A surface of mostly uncharged helices and loops gives an antibody few opportunities for salt bridges. This site on a non-specific lipid-transfer protein from flowering plants offers many small side chains, exposed backbone, some aromatic rings and an aspartate. The problem is to fit that surface closely while satisfying its polar groups.

Target sequence: MAREKSVMCMVMVLGVASIIRGTGAAEECSTVTALVAACSSFVNYGTPDPTPGAPCCVAMTTLSNIASSTEMRQAVCRCVMDLITTYNPNATAIATLPGFCGVSLGFTIDPNTDCE

Starting antibody Fv: VH: EVQLQESGPSLVKPSQTLSLTCSVTGDSITRGFWSWIRKFPGNKLEYMGYIGGDGSTYYHPSLKSRISITRDTSKNQYYLQLNSVTTEDTATYYCARDRLKYWGQGTSVTVSS VL: DIVLTQSPATLSVTPGDSVSLSCRASQSVNRNLHWYQQKSHESPRLLIKYASTLESGIPSRFSGSGSGTDFTLSINSVETEDFGMYFCQQDNYFPLTFGGGTKLEIK

The predicted pose of the binder on its target:
Amino acid sequence: MAREKSVMCMVMVLGVASIIRGTGAAEECSTVTALVAACSSFVNYGTPDPTPGAPCCVAMTTLSNIASSTEMRQAVCRCVMDLITTYNPNATAIATLPGFCGVSLGFTIDPNTDCE
Amino acid sequence: EVQLQESGPSLVKPSQTLSLTCSVTGDSITRGFWSWIRKFPGNKLEYMGYIGGDGSTYYHPSLKSRISITRDTSKNQYYLQLNSVTTEDTATYYCARDRLKYWGQGTSVTVSS
Amino acid sequence: DIVLTQSPATLSVTPGDSVSLSCRASQSVNRNLHWYQQKSHESPRLLIKYASTLESGIPSRFSGSGSGTDFTLSINSVETEDFGMYFCQQDNYFPLTFGGGTKLEIK
Repeated sequence: MAREKSVMCMVMVLGVASIIRGTGAAEECSTVTALVAACSSFVNYGTPDPTPGAPCCVAMTTLSNIASSTEMRQAVCRCVMDLITTYNPNATAIATLPGFCGVSLGFTIDPNTDCE
Repeated sequence: EVQLQESGPSLVKPSQTLSLTCSVTGDSITRGFWSWIRKFPGNKLEYMGYIGGDGSTYYHPSLKSRISITRDTSKNQYYLQLNSVTTEDTATYYCARDRLKYWGQGTSVTVSS
Repeated sequence: DIVLTQSPATLSVTPGDSVSLSCRASQSVNRNLHWYQQKSHESPRLLIKYASTLESGIPSRFSGSGSGTDFTLSINSVETEDFGMYFCQQDNYFPLTFGGGTKLEIK
């Protein structure tokens, strides 16, 4: 059925203030979006819980590896906050997602997180 | 089967620190999220916060200045510390796992002089 | 904070009666509303998750309905073991919040 708040469907248009790219920065938000979308059912509806080894947790491991430097962690954080603002996912689900997969992104997913 | 059990003092004096332990058996606290909830006299339930399997924490905004949730993964235990308690912190304290399907038995704590 | 308002506060019934308990949210929580039973001196027990999904091991006389802001827990033909407190809980927004409860008691 249609998933109105699916992260996969969010590639829309905002066309304004597009993320500048020194090169590669816009691709990194595309990558973050695609990786979080592997967890779309859990992130949008809170169920089913992610399990290690499943596609969602494999994607979260990849995201954790991308967020390995301070600069990249800040960029990942900003992309995640943008997803939250755009789609208003289940707040408990997205905040607890790294813990369910046993990975750390290096920042807390919470409305007051300062990515800088 | 997952089991959670609270332990700690039943009486704490005002201005002191309340410290509770949740002992977990049947699964590892290194995955999922592990919560503290309290029930006040009069049956009001309040979600206090959690520690995640990744070690991340969340605290209720009204408690953030005085709450700490920590863990010891080698003992498979996690802990609640609530500083500067008052009589208004008198409650039954529960630990719970994930979507609050699994709860401990609860431990009654009275804050009194 | 999302306020969950449960009504009635107390419901007095005879075993065999069918009842409905209400939970109303101060803003939409989508389907992320769950129902718990708590008997004296026991921990809360999950009955219904995601508005209408019966938890494994819960008798089929319990059912849930609703979405958004208005939710109902129904018990068809109340049994003596059903008396106690009932709470709704939302986990769509931080902080997680509970309703004030409905006490189901024998008439």

All structures are computed, and every statement about binding comes from a prediction for the interface, not from a measurement. H: and L: mark the binder's heavy and light chains, and unprefixed residues belong to the target. Numbering is sequential along each chain. The starting design is the first lead.

## Step 1: L:91

The change is D to K at position L:91, in CDR-L3, where the aspartate's backbone hydrogen-bonds to T92. The variant's predicted affinity falls far below that of the current lead, and it is dropped. The model cannot place it reliably on the target. Since the original bond uses backbone, charge reversal may act indirectly, by disturbing the loop.

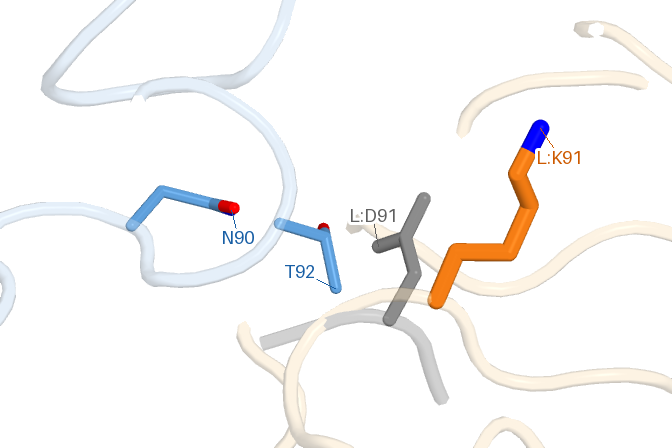
D to K at L:91 near target N90 and T92, with the old side chain gray, the new one orange and target residues blue. Throughout, dashed lines are the polar contacts of just the one model drawn; the text follows the consensus of the predictions, so the two can differ.

## Step 2: H:57 and L:94

The changes are T to H at position H:57, which grazes T108, and F to W at position L:94, which rests against T92 and A95. With both, predicted binding weakens, and the lead stands. Each new residue keeps its predecessor's partners, so the contacts do not explain the loss.

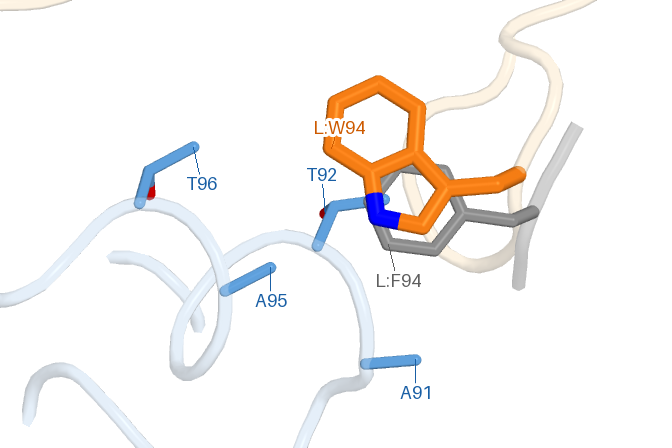
F to W at L:94 beside target A91, T92, A95 and T96.

## Step 3: H:32, H:54 and L:93

This step combines G to A at position H:32, D to G at position H:54 and Y to F at position L:93. H:G32 shares a backbone hydrogen bond with G99, H:D54 lies against P98 and G99, and L:Y93 brushes A91. For this binder, the combination is predicted to hinder binding severely and is discarded.

H:A32 keeps the bond and meets F100, L:F93 remains peripheral, and H:G54 loses steady contact. Some contacts form elsewhere, but H:Y50 leaves T96 and L:D91 loses its bond to T92. The interface may shift as a whole, though no single change can be blamed.

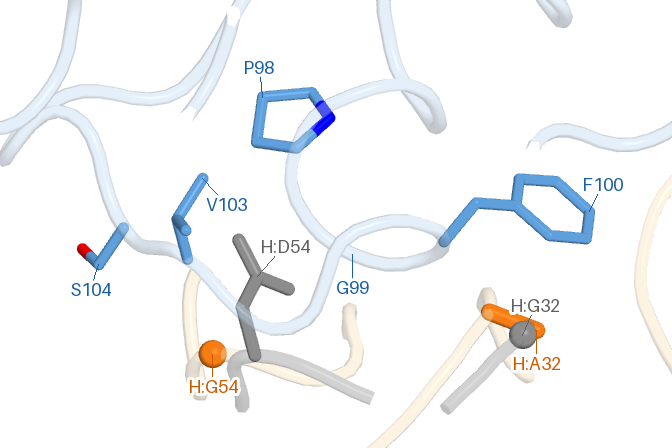
D to G at H:54 and G to A at H:32, with target P98, G99, F100, V103 and S104.

## Step 4: H:30 and H:50

The changes are T to S at position H:30, at the fringe of G99 and G102, and Y to T at position H:50, which leans on T96. Predicted affinity decreases relative to the current lead, so neither is kept. H:S30 stays marginal, while H:T50 has no stable partner, probably because it lacks the ring's reach. New contacts from H:Y58 to A95 and T108 apparently do not compensate.

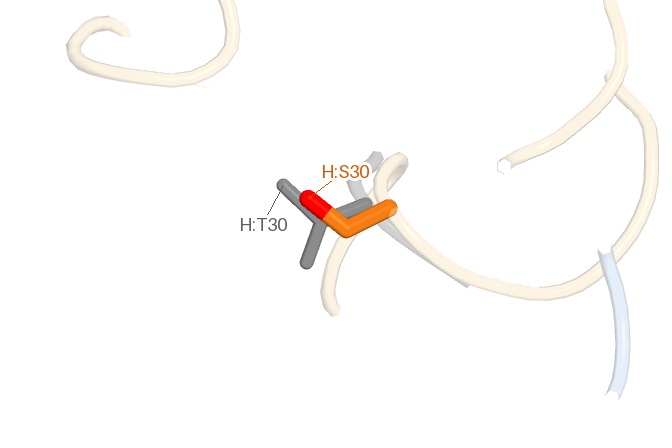
T to S at H:30, with no target residue near enough to show.

## Step 5: H:99

The change is R to H at position H:99, in CDR-H3, where arginine hydrogen-bonds to the G46 backbone. With histidine, predicted binding improves, and this variant becomes the current lead. H:H99 bonds to D49 instead. The compact ring plausibly supplies a well-placed donor for this carboxylate, which otherwise faces the like charge of H:D98.

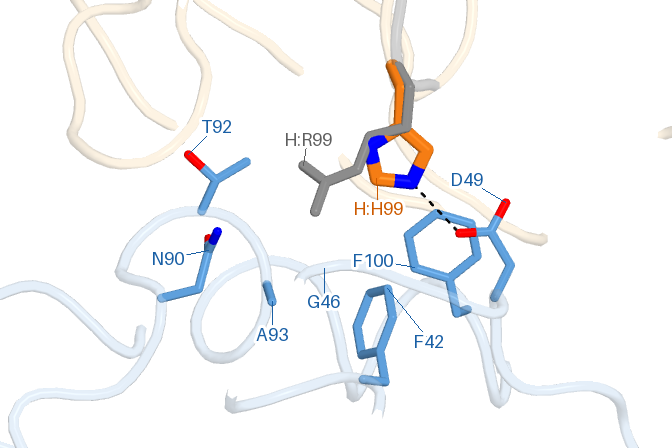
R to H at H:99 among target F42, G46, D49, N90, T92, A93 and F100.

## Step 6: H:50

The change is Y to F at position H:50, removing the hydroxyl from the ring that meets T96. For this binder, it is predicted to be roughly binding-neutral, and tyrosine stays. H:F50 contacts A95 and T96, while H:R31, H:F33 and H:Y58 also gain contacts. Together with step 4, this suggests that the ring matters more than its hydroxyl.

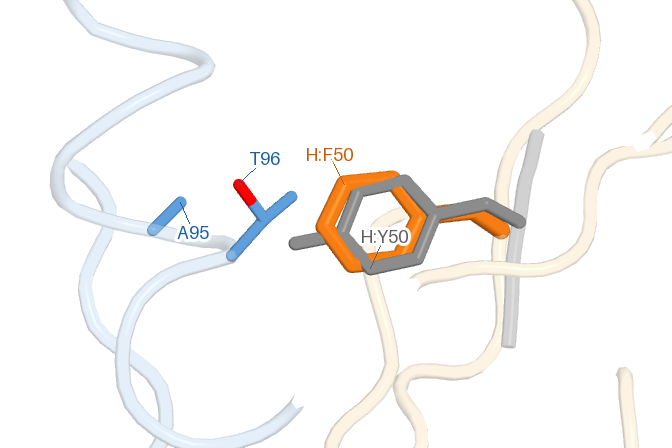
Y to F at H:50 beside target A95 and T96.

## Step 7: H:54, H:98 and L:32

The changes are D to T at position H:54, D to N at position H:98 and N to M at position L:32. H:D54 covers P98 and G99, H:D98 touches F100 near D49, and L:N32 bonds to the Y45 backbone. Predicted affinity drops steeply, leaving the lead unchanged.

H:T54 moves to G102 and V103, H:N98 retains F100, and L:M32 trades the bond for packing against Y45 and N90. Any relief of repulsion from D49 seems outweighed, perhaps by the departure from P98 and G99.

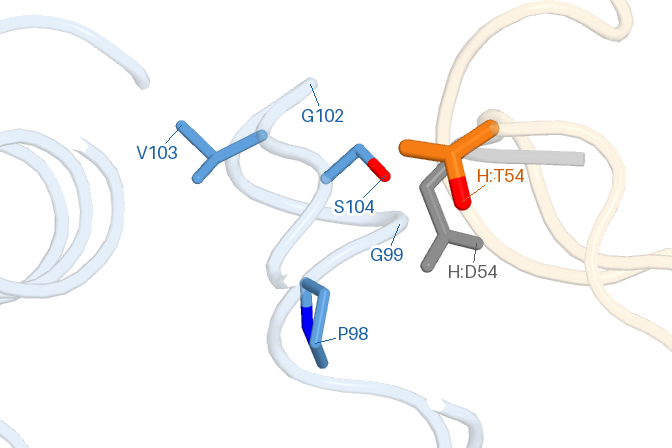
D to T at H:54 with target P98, G99, G102, V103 and S104.

## Step 8: H:50 and L:96

This step pairs Y to Q at position H:50, against T96, with L to E at position L:96, in light contact with T92. With these changes, predicted binding weakens sharply, and both are dropped. No dependable binding geometry emerges. Losing the ring or placing a charge in a sheltered spot could each be responsible.

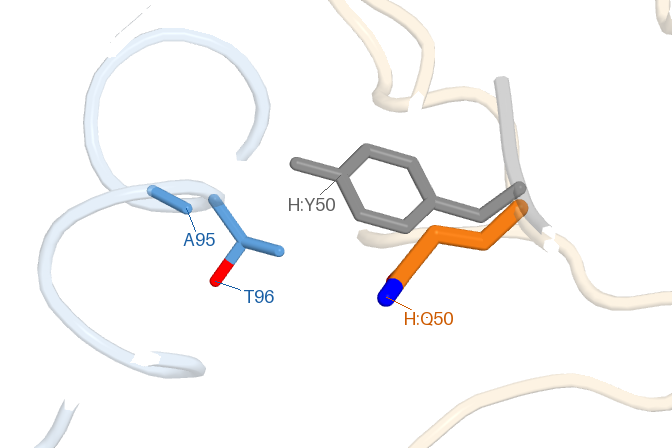
Y to Q at H:50, overlaid on the earlier design's pose, near target A95 and T96.

## Step 9: L:91 and L:93

The changes are D to E at position L:91, whose backbone bonds to T92, and Y to T at position L:93, which only skims T92. For this binder, the pair is predicted to help binding, and both enter the current lead.

Their own contacts are unchanged. Elsewhere, H:H99 settles against D49 and L:F94 reaches T96, while L:N32 and L:N92 lose hydrogen bonds to Y45 and N90, respectively. CDR-L3 may seat better while retaining the negative charge that step 1 reverses, but the two contributions cannot be separated.

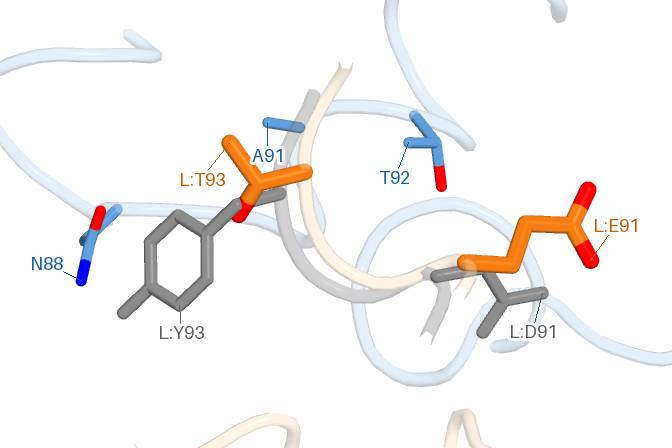
D to E at L:91 and Y to T at L:93, near target N88, A91 and T92.

## Step 10: H:54 and L:93

The changes are D to M at position H:54, now against P98, G99 and S104, and T to L at position L:93, at the edge of T92. Predicted affinity decreases relative to the current lead, which is retained. L:L93 stays peripheral and L:F94 gains A95. H:M54 shifts to G102 and V103, as threonine does, suggesting that an acid better holds this position over P98 and G99.

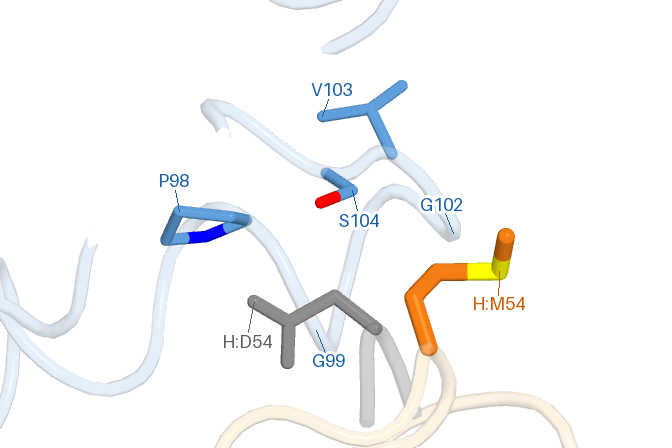
D to M at H:54 with target P98, G99, G102, V103 and S104.

## Step 11: H:31 and L:92

This step makes R to Q at position H:31, against P52, and N to L at position L:92, loosely adjoining N90, A91 and T92. With both, predicted binding holds about steady, and neither is adopted. H:Q31 keeps P52, so that contact seems not to need a charge. L:L92 meets N90 and forms backbone bonds with A91 and T92, and L:N32 bonds to N90, without evident net benefit.

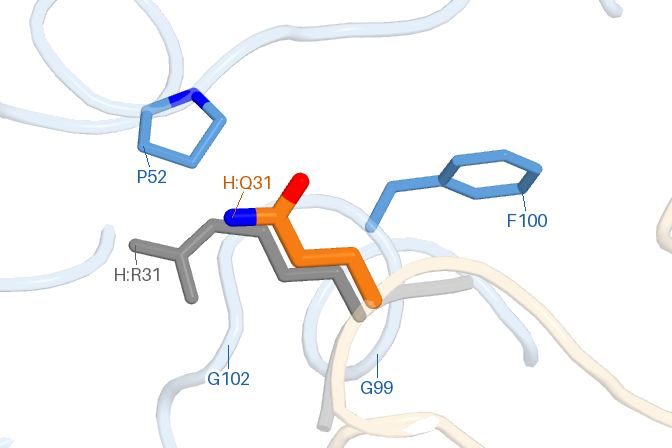
R to Q at H:31 near target P52, G99, F100 and G102.

## Step 12: H:32, L:32 and L:96

The changes are G to D at position H:32, N to F at position L:32 and L to W at position L:96. The glycine bonds to the G99 backbone, the asparagine grazes Y45 and N90, and the leucine brushes T92. For this binder, the set is predicted to hinder binding greatly and is discarded. The model finds no trustworthy arrangement. Crowding at H:32 or L:96 is plausible but unconfirmed.

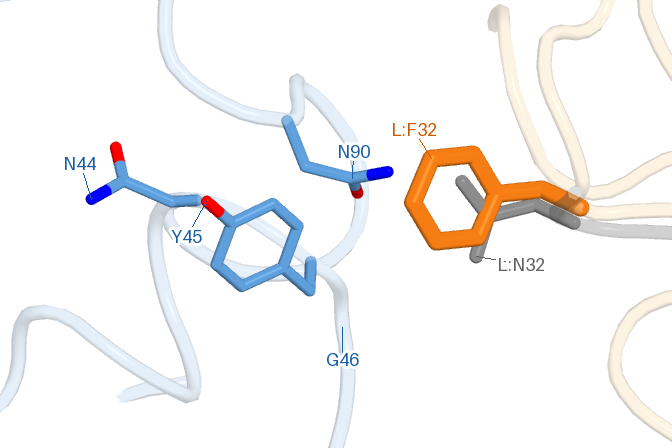
N to F at L:32, overlaid on the earlier design's pose, near target N44, Y45, G46 and N90.

## Step 13: H:30, H:54 and L:50

The changes are T to N at position H:30, D to E at position H:54 and Y to W at position L:50. H:T30 skims G99 and G102, H:D54 contacts P98, G99 and S104, and L:Y50 bonds to the G46 backbone while touching T47. Predicted affinity roughly matches the current lead, which stays.

H:N30 remains marginal. H:E54 keeps the aspartate's partners, adds V103 and bonds to the G99 backbone. L:W50 lies against G46 and T47 without the hydrogen bond, so gains and losses may cancel.

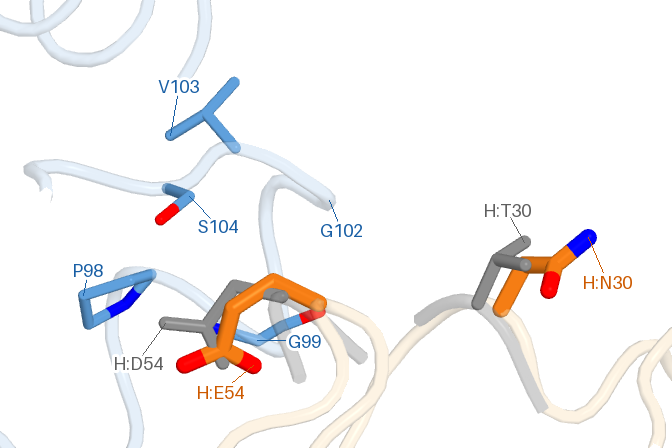
D to E at H:54 and T to N at H:30, with target P98, G99, G102, V103 and S104.

## Step 14: H:99

The change is H to N at position H:99, where histidine bonds to D49 and presses against both D49 and F100. With asparagine, predicted binding weakens greatly, so histidine stays. H:N99 holds no steady contact. Although L:N32 and L:Y50 gain contacts, H:E54's predecessor H:D54 loses P98, L:E91 its bond to T92, and L:F94 its contact with T96. The short amide probably cannot match the ring's reach and shape.

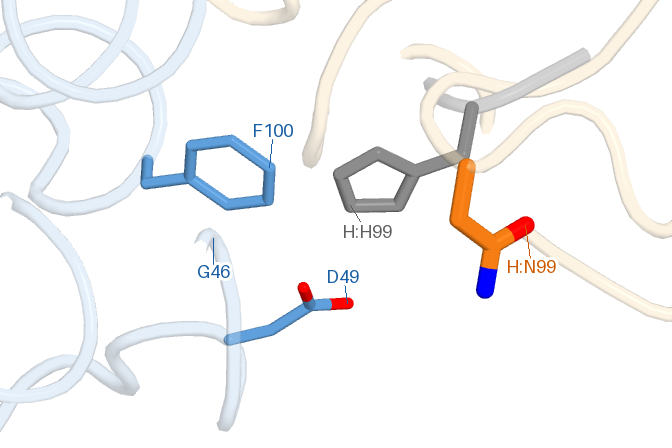
H to N at H:99 near target G46, D49 and F100.

## Step 15: H:33, H:54 and L:32

The changes are F to R at position H:33, D to E at position H:54 and N to F at position L:32. H:F33 rests on T96 and F100, H:D54 meets P98, G99 and S104, and L:N32 grazes Y45 and N90. For this binder, the combination is predicted to help binding and becomes the current lead.

H:R33 keeps T96 and F100, H:E54 extends to V103, and L:F32 sits firmly against Y45 and N90. H:H99 loses its packing but retains the D49 bond. Broader coverage may explain the gain, though no change is isolated. L:F32 is tolerated here, which points toward its companions as the trouble in step 12.

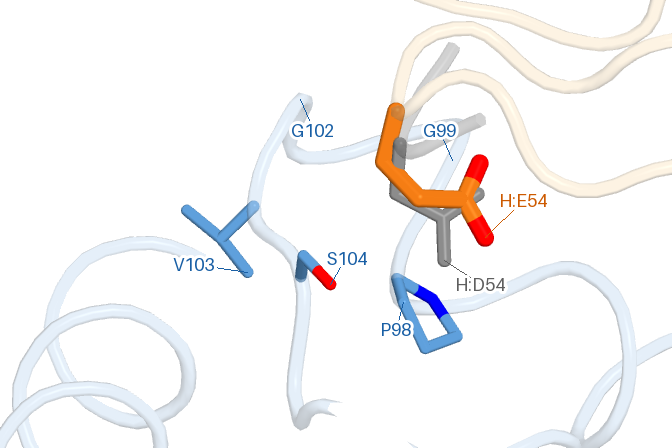
D to E at H:54 with target P98, G99, G102, V103 and S104.

## The resulting design

The best design overall carries H:R33, H:E54, H:H99, L:F32, L:E91 and L:T93. Its interface is modelled with confidence, and its predicted binding far exceeds that of the start.

Final sequence: VH: EVQLQESGPSLVKPSQTLSLTCSVTGDSITRGRWSWIRKFPGNKLEYMGYIGGEGSTYYHPSLKSRISITRDTSKNQYYLQLNSVTTEDTATYYCARDHLKYWGQGTSVTVSS VL: DIVLTQSPATLSVTPGDSVSLSCRASQSVNRFLHWYQQKSHESPRLLIKYASTLESGIPSRFSGSGSGTDFTLSINSVETEDFGMYFCQQENTFPLTFGGGTKLEIK

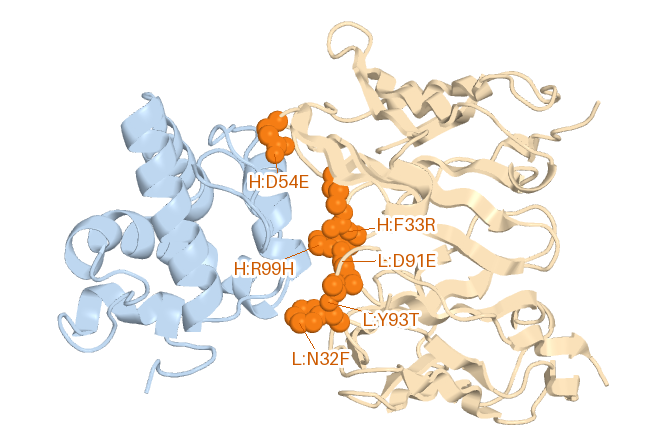
The final complex, with the target pale blue, the binder pale orange and side chains that differ from the start as orange spheres.

## What the target favors

The predictions favor histidine at H:99, hydrogen-bonded to D49, and an acid at L:91, whose backbone engages T92. These positions have the clearest evidence from single changes. Along the helix bearing T92 to F100, they favor aromatic rings at H:50 and L:94, glycine at H:32 and an acid at H:54 over P98 and G99. Arginine at H:33 can cover T96 and F100, while rings at L:32 and L:50 suit the stretch from Y45 to T47.

The predictions argue against lysine at L:91 and asparagine at H:99. On evidence from combined changes only, they also discourage replacing H:G32 or L:L96, removing the H:50 ring or the H:54 acid, and enlarging L:94 to tryptophan. Added contacts alone do not reliably improve predicted binding.